# Swapping side chains on a nanobody against a bacterial membrane protein

Our target was an apoptosis-inducing membrane protein from Pseudomonadota, or possibly one domain of it.

The target sequence: MAKYITLDTANDGNVHINTDQILYAETASSTAGDIYLSNGTHKLTVTGTGLTSGFAENVNTALVTAAETSWTNAAVAVSKDGGLVFTSIAIGTV

The site lay mostly on strands, taking in target residues Y4, D12, V15 to N18, L37, H42, L44 and I89 to T93, with D20 and Q21 in a helix.

We began with this 112-residue nanobody: EVQLVESGGGLVQAGGSLRLSCVASGITDDLIFMAWYRQPPGNERDWVATIFLGSTEYADSVKGRFTVSRDNAKNTLYLQMNSLEPEDTATYYCWDLNNQIWGQGTLVTVSS

This is the structural model for those sequences.
Amino acid sequence: MAKYITLDTANDGNVHINTDQILYAETASSTAGDIYLSNGTHKLTVTGTGLTSGFAENVNTALVTAAETSWTNAAVAVSKDGGLVFTSIAIGTV
Amino acid sequence: EVQLVESGGGLVQAGGSLRLSCVASGITDDLIFMAWYRQPPGNERDWVATIFLGSTEYADSVKGRFTVSRDNAKNTLYLQMNSLEPEDTATYYCWDLNNQIWGQGTLVTVSS
């Protein structure tokens, strides 16, 4: 059973991403955050607001929490602490 | 458990078209990130196309010729391949990110 992080977005719903597929996250701007995928080819770009308040840090915290969870099929929400808003998610190439 | 089964491969002349299908079966939670890869004879598996939610991305070598789409009611991912070239000859694989599984592949042979 896989472990997931979730991103609760206004436009795309609560999106589940398998943690094994995530290399790292980066805050690109106050309105954009990137999640780089393990295949080296793709990233997910989260559009929102307030992302400079901790987007990359909150993704990393969710990944650590998921890794520390002994339960199979764990799903850990990425925190919106700091006033983050997630609006949508799109795929891109690196 | 999720299983992916590709079909629609075959022999086609250059300039022709094929549509590949990838049917997902079993307990599927959310098939939001799926992709097509291909493995030419004697080479590594190469990325072809991806669909995430409603957005798509394509390798440069297939842009304008290939279209990925999905029918959620049938749990089926499609790859429409037009203007096929001999260099498109490969075994085509379907992949699902969240379940981390591959299909068995379907062979496409493009003759000159």
């Amino acid at each position: 059973m896989a472990k997931y992080i979730t991103l609760d977005t206004a436009n795309d719903g609560n999106v589940h991403i398998n943690t094994d597929q995530i290399l790292y996250a980066e805050t690109a701007s106050s309105t954009a955050g990137d999640i780089y995928l393990s295949n080296g080819t793709h990233k997910l770009t989260v559009t929102g607001t307030g992302l400079t308040s901790g987007f990359a840090e909150n993704v990393n915290t969710a990944l650590v929490t998921a890794a520390e969870t002994s339960w199979t099929n764990a799903a850990v929400a990425v925190s919106k602490d700091g006033g983050l808003v997630f609006t949508s998610i799109a795929i891109g190439t690196v | 458990e999720v299983q992916l089964v590709e079909s629609g491969g075959g022999l086609v002349q250059a300039g022709g078209s094929l549509r590949l299908s990838c049917v997902a079966s079993g307990i599927t939670d959310d098939l939001i990130f799926m992709a097509w890869y291909r493995q030419p004879p004697g080479n590594e598996r190469d990325w072809v196309a991806t669909i995430f939610l409603g957005s798509t991305e394509y390798a440069d070598s297939v842009k304008g010729r290939f279209t990925v789409s999905r029918d959620n009611a049938k749990n089926t991912l499609y790859l429409q391949m037009n203007s096929l070239e001999p260099e498109d000859t490969a075994t085509y694989y379907c992949w699902d990110l969240n379940n981390q599984i591959w299909g068995q592949g379907t062979l496409v042979t493009v003759s000159s």

Numbering is sequential along each chain, with no antibody scheme. Every structure and binding effect you will meet came from a prediction, and none was measured. A script chose the swaps, making each mutant from the running best. At first that was the starting design, which could not be placed on the target with confidence.

## F33P and F52Y

The F33P and F52Y changes seemed to hurt predicted binding. Proline removed an aromatic ring from the binder's CDR1, and tyrosine added a hydroxyl to a ring in CDR2. With neither design reliably docked, we had no contacts to explain the loss.

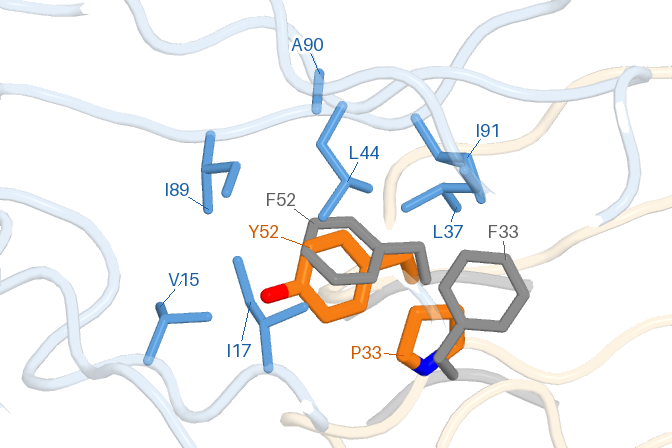
F52Y and F33P with target residues including V15, L37, L44 and I91; old side chains are gray, new ones orange and the target's residues blue. In every panel, a dashed line is a polar contact in that particular model; the text follows the consensus of the predictions, so the two can differ.

## L53T and N98R

L53T and N98R, applied to the starting design, yielded a looser binder in the model. CDR2 traded a leucine for a smaller, polar residue, and CDR3 gained a long, positive side chain. The placement stayed uncertain, so the cause did too.

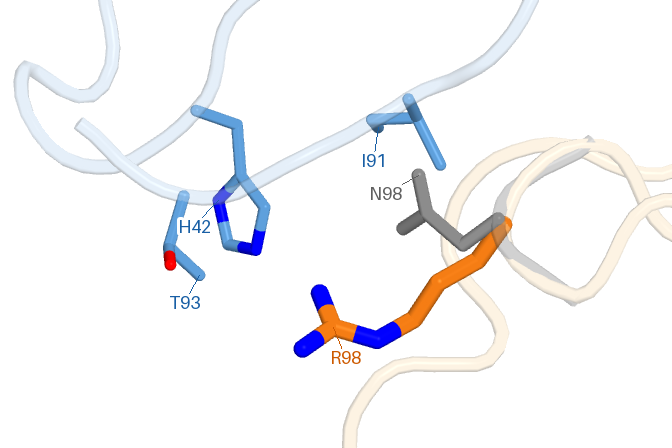
N98R with target H42, I91 and T93, the old binder laid onto the new pose.

## D29F and S55Q

The mutant with D29F and S55Q outperformed the running best in the prediction, and took its place. Now we had a credible complex. In CDR1, the binder's F29 lay against target Y4 and H16, rings that plausibly suited a phenylalanine better than a charged aspartate. In CDR2, Q55 hydrogen-bonded to the backbone of target I89 and I91 and rested on A90. The swaps arrived together, so we could not divide the credit.

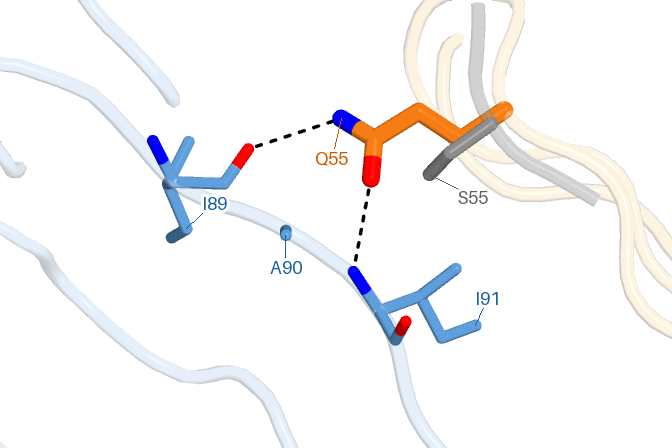
S55Q with target I89, A90 and I91.

## Q55I and N99L

With Q55I and N99L, the nanobody was expected to associate far less readily than the running best, and its pose became unreliable. An isoleucine side chain cannot make the hydrogen bonds that the binder's Q55 had offered the target backbone, which may have mattered. Its N99, in CDR3, had only grazed target Y4.

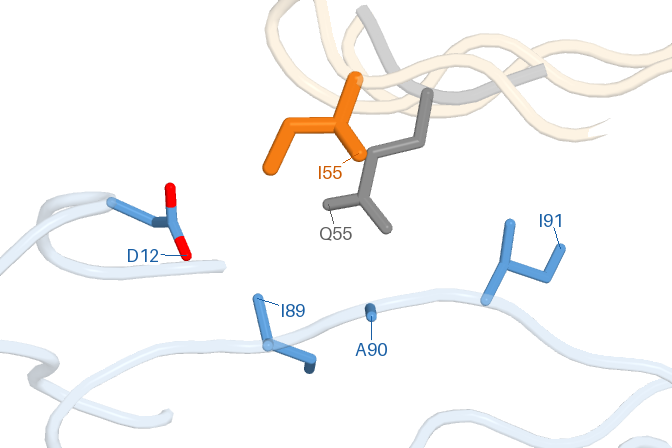
Q55I with target D12, I89, A90 and I91.

## L53Y and L97K

For the L53Y and L97K mutant, predicted affinity declined sharply. The binder's L53 had leaned on target D12, and its L97, in CDR3, on target Q21. Extra bulk at the first position or a charge at the second could have been responsible, but no dependable pose remained to tell us.

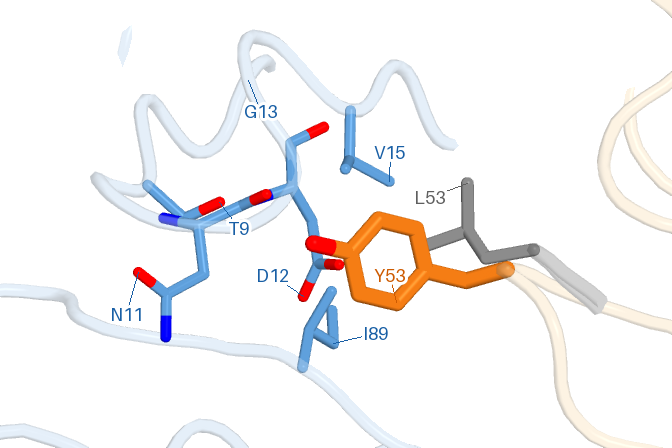
L53Y with target residues including D12, V15 and I89, the mutant laid onto the earlier design's pose.

## F52L and L53N

F52L with L53N left computed binding greatly weakened, with no settled placement. Consider where the binder's F52 had been: against target V15, L44, I89, A90 and I91, all nonpolar. Leucine kept the greasy character but lacked the broad, flat ring, and perhaps covered that patch poorly. Next door, asparagine replaced the leucine that had touched target D12.

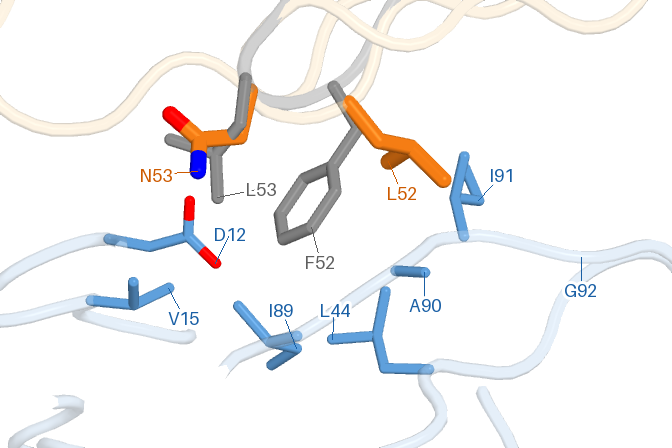
F52L and L53N with target residues including D12, V15, L44 and I91, the mutant laid onto the earlier design's pose.

## F29N and F33N

The F29N and F33N changes seemed to hurt badly, and the model no longer docked the binder convincingly. Both of these CDR1 rings had been in contact, F29 with target Y4 and H16, and F33 with target L37, L44 and I91. Small polar amides were presumably poor substitutes on such surfaces.

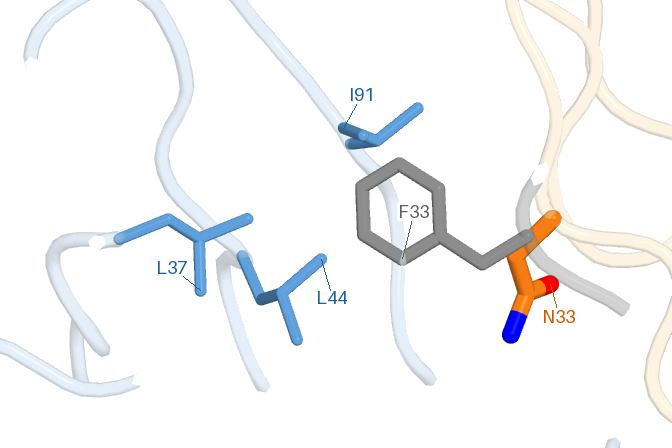
F33N with target L37, L44 and I91.

## F52R and W95Y

F52R and W95Y yielded a much looser predicted binder, with no trustworthy pose. Arginine put a charge where the binder had met the nonpolar patch around target L44 and I91, and burying an unpaired charge is costly. The binder's W95 had only brushed target Q21, although its replacement could also have disturbed CDR3.

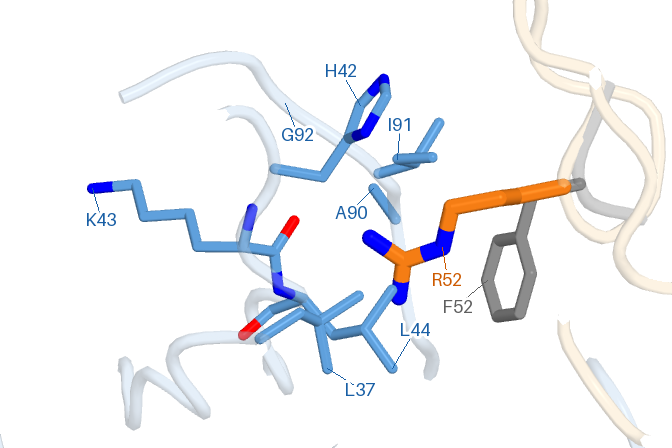
F52R with target residues including L37, H42, L44 and I91, the mutant laid onto the earlier design's pose.

## T50A and L53V

The T50A and L53V mutant underperformed the running best in the prediction, though it stayed docked. The binder's T50, in CDR2, had hydrogen-bonded to target H42 and touched both H42 and I91; alanine kept no lasting contact. The shorter V53 scarcely reached target D12. The binder's F33 picked up H42, but apparently that did not compensate for trimming two side chains.

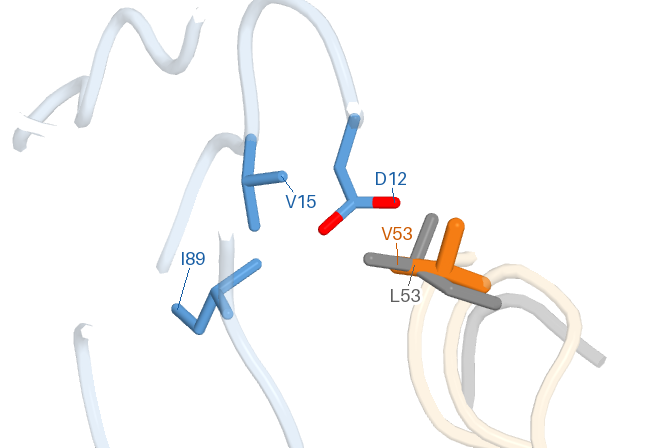
L53V with target D12, V15 and I89.

## F52V and L97E

Carrying F52V and L97E, the nanobody was modelled as associating far less readily, and its position became uncertain. Valine was probably too small to span the target patch that F52 had covered. Glutamate also put a charge in place of the leucine beside target Q21, so either swap could have done the damage.

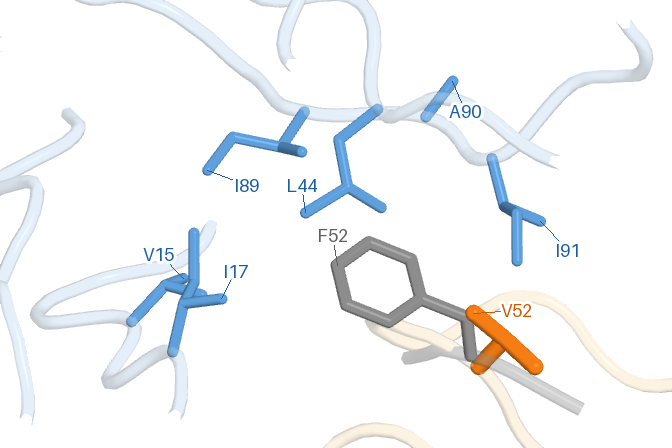
F52V with target V15, I17, L44, I89, A90 and I91.

## Q55S and L97Y

For the Q55S and L97Y mutant, predicted affinity improved greatly, making it the running best. The binder's Y97 lay against target Q21, as leucine had, and added a hydrogen bond to it through its own backbone. The restored S55 kept the contact with target A90 and the bond to the backbone of I91, losing the one to I89. So glutamine was not required there.

The wider interface shifted too. The binder's F33 left target I91 and gained Q21, its L53 reached V15, and its E57 reached H42. Meanwhile, its T50 stopped packing against target H42, and its F52 against A90. The gain may have come from this overall reseating.

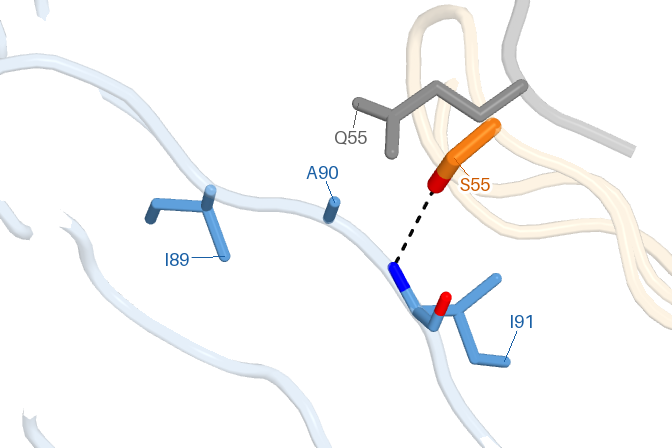
Q55S with target I89, A90 and I91.

## E57S and Y97S

E57S with Y97S left computed binding much weaker than that of the running best. The binder's E57, in CDR2, had stretched along target H42, I91 and G92, hydrogen-bonding to both the backbone and side chain of T93. Serine only skimmed H42 and T93, so lost reach was a likely cost. The binder's S97 still touched and hydrogen-bonded to target Q21, but without the ring or the bond from its own backbone. The binder's Q100 also lost a hydrogen bond to target N18.

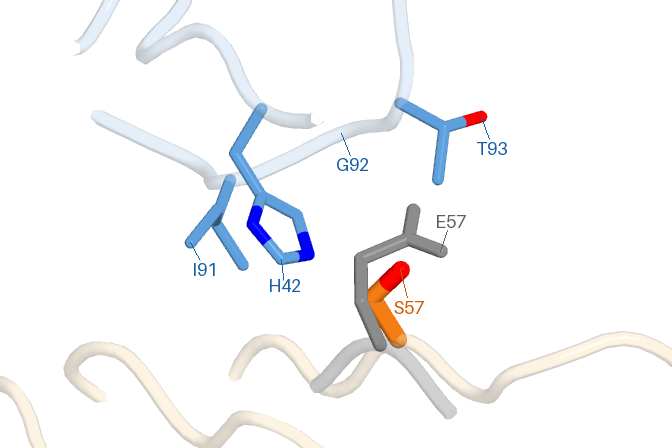
E57S with target H42, I91, G92 and T93.

## I32L and S55Y

The I32L and S55Y changes seemed to hurt predicted binding a great deal. The binder's Y55 still rested on target A90 but lost the hydrogen bond to the backbone of I91, which both serine and glutamine had made. Its ring may have been too bulky for that approach. In CDR1, I32 had lightly touched target V15 and H16, whereas L32 made no consistent contact. The binder's E57 also came away from target H42.

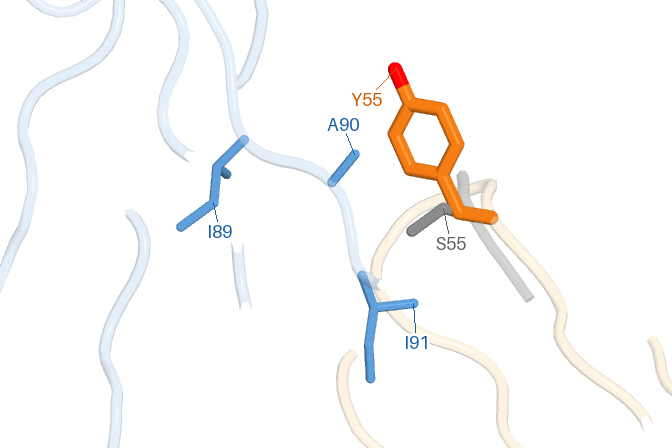
S55Y with target I89, A90 and I91.

## F29H and F52H

F29H and F52H yielded a far looser binder in the model, with no reliable placement. Histidine kept a ring at both positions, but a smaller, more polar one. That probably suited the nonpolar target patch under F52, which by now included I17, poorly. It may also have weakened the contact that the binder's F29 had made with target Y4 and H16.

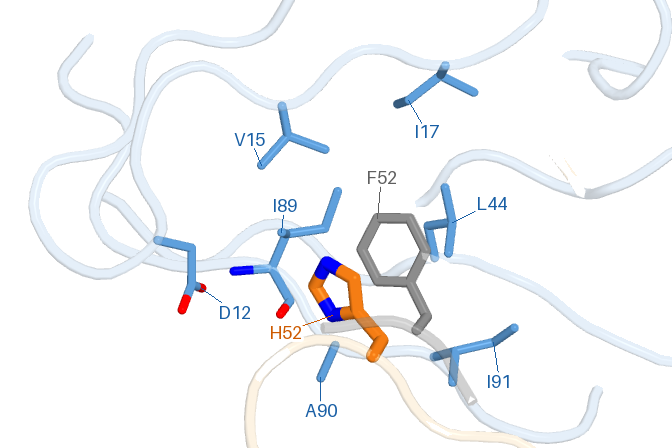
F52H with target residues including V15, I17, L44, I89 and I91.

## I32V and G54D

The I32V and G54D mutant outperformed the running best in the prediction and was carried forward. The contacts did not explain why. The binder's V32 kept a faint touch on target V15 and lost the one on H16. In CDR2, G54 had made no stable contact, and D54 sat near target D12, where like charges should repel. The binder's Q100 even lost its hydrogen bond to target N18.

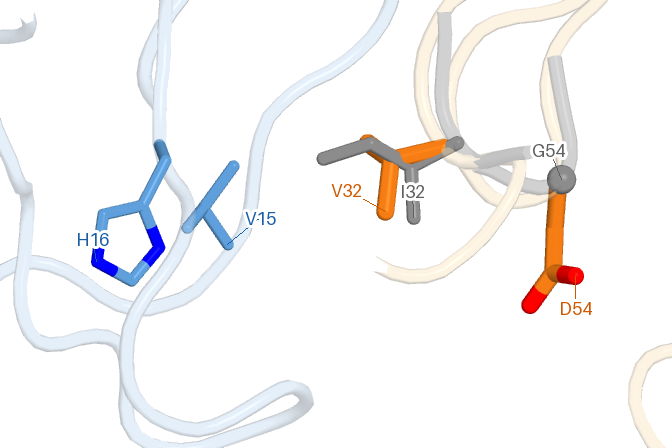
I32V and G54D with target V15 and H16.

## F52W and W95N

With F52W and W95N, the nanobody was expected to associate far less readily than the running best, and could not be docked with confidence. Tryptophan was aromatic but perhaps too large for the target patch that F52 had fitted. The binder's W95 had hardly touched target Q21, yet removing so large a ring might have unsettled the nanobody itself.

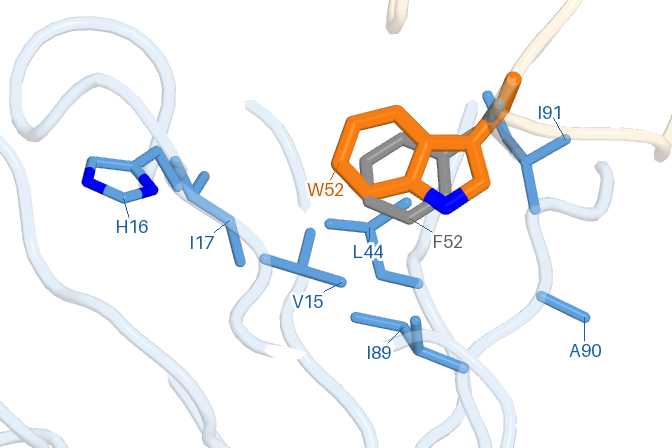
F52W with target residues including V15, I17, L44, I89 and I91.

## The design we kept

The overall best carried D29F, I32V, G54D and L97Y, with position 55 back at serine. It had a confidently modelled interface and was predicted to bind far better than the starting design.

Its sequence: EVQLVESGGGLVQAGGSLRLSCVASGITFDLVFMAWYRQPPGNERDWVATIFLDSTEYADSVKGRFTVSRDNAKNTLYLQMNSLEPEDTATYYCWDYNNQIWGQGTLVTVSS

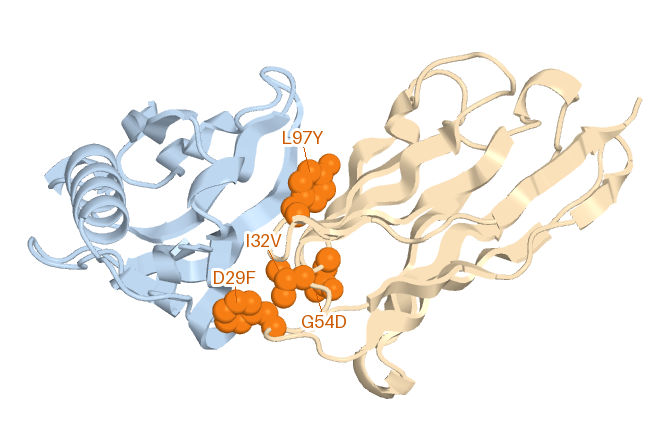
The whole final complex, target pale blue and binder pale orange, with side chains that differ from the start as orange spheres.

## What this target wants

The predictions favored phenylalanine at binder position 52, covering target V15, I17, L44, I89 and I91. Mutants with smaller, larger, more polar or charged residues there all fared worse, though each carried a second swap. Around it, they favored aromatic rings: the binder's F29 on target Y4 and H16, F33 on L37 and Q21, and Y97 on Q21. The binder's T50 on target I91 and L53 on D12 and V15 filled out the packing, with framework W47 on H42.

They also favored polar groups that could reach the target's backbone: serine or glutamine at binder position 55 for I91, and a long glutamate at 57 for T93. In the final model, the binder's N98 hydrogen-bonded to target Y4, H16 and N18, and its Q100 lay on N18 and D20. V32 and D54 were favored as a pair, for reasons that stayed unclear.

On these predictions, you would avoid replacing the binder's rings at 29, 33 and 52, putting a charge or a small residue at 97, using a bulky hydrophobic side chain at 55, or shortening 50, 53 and 57.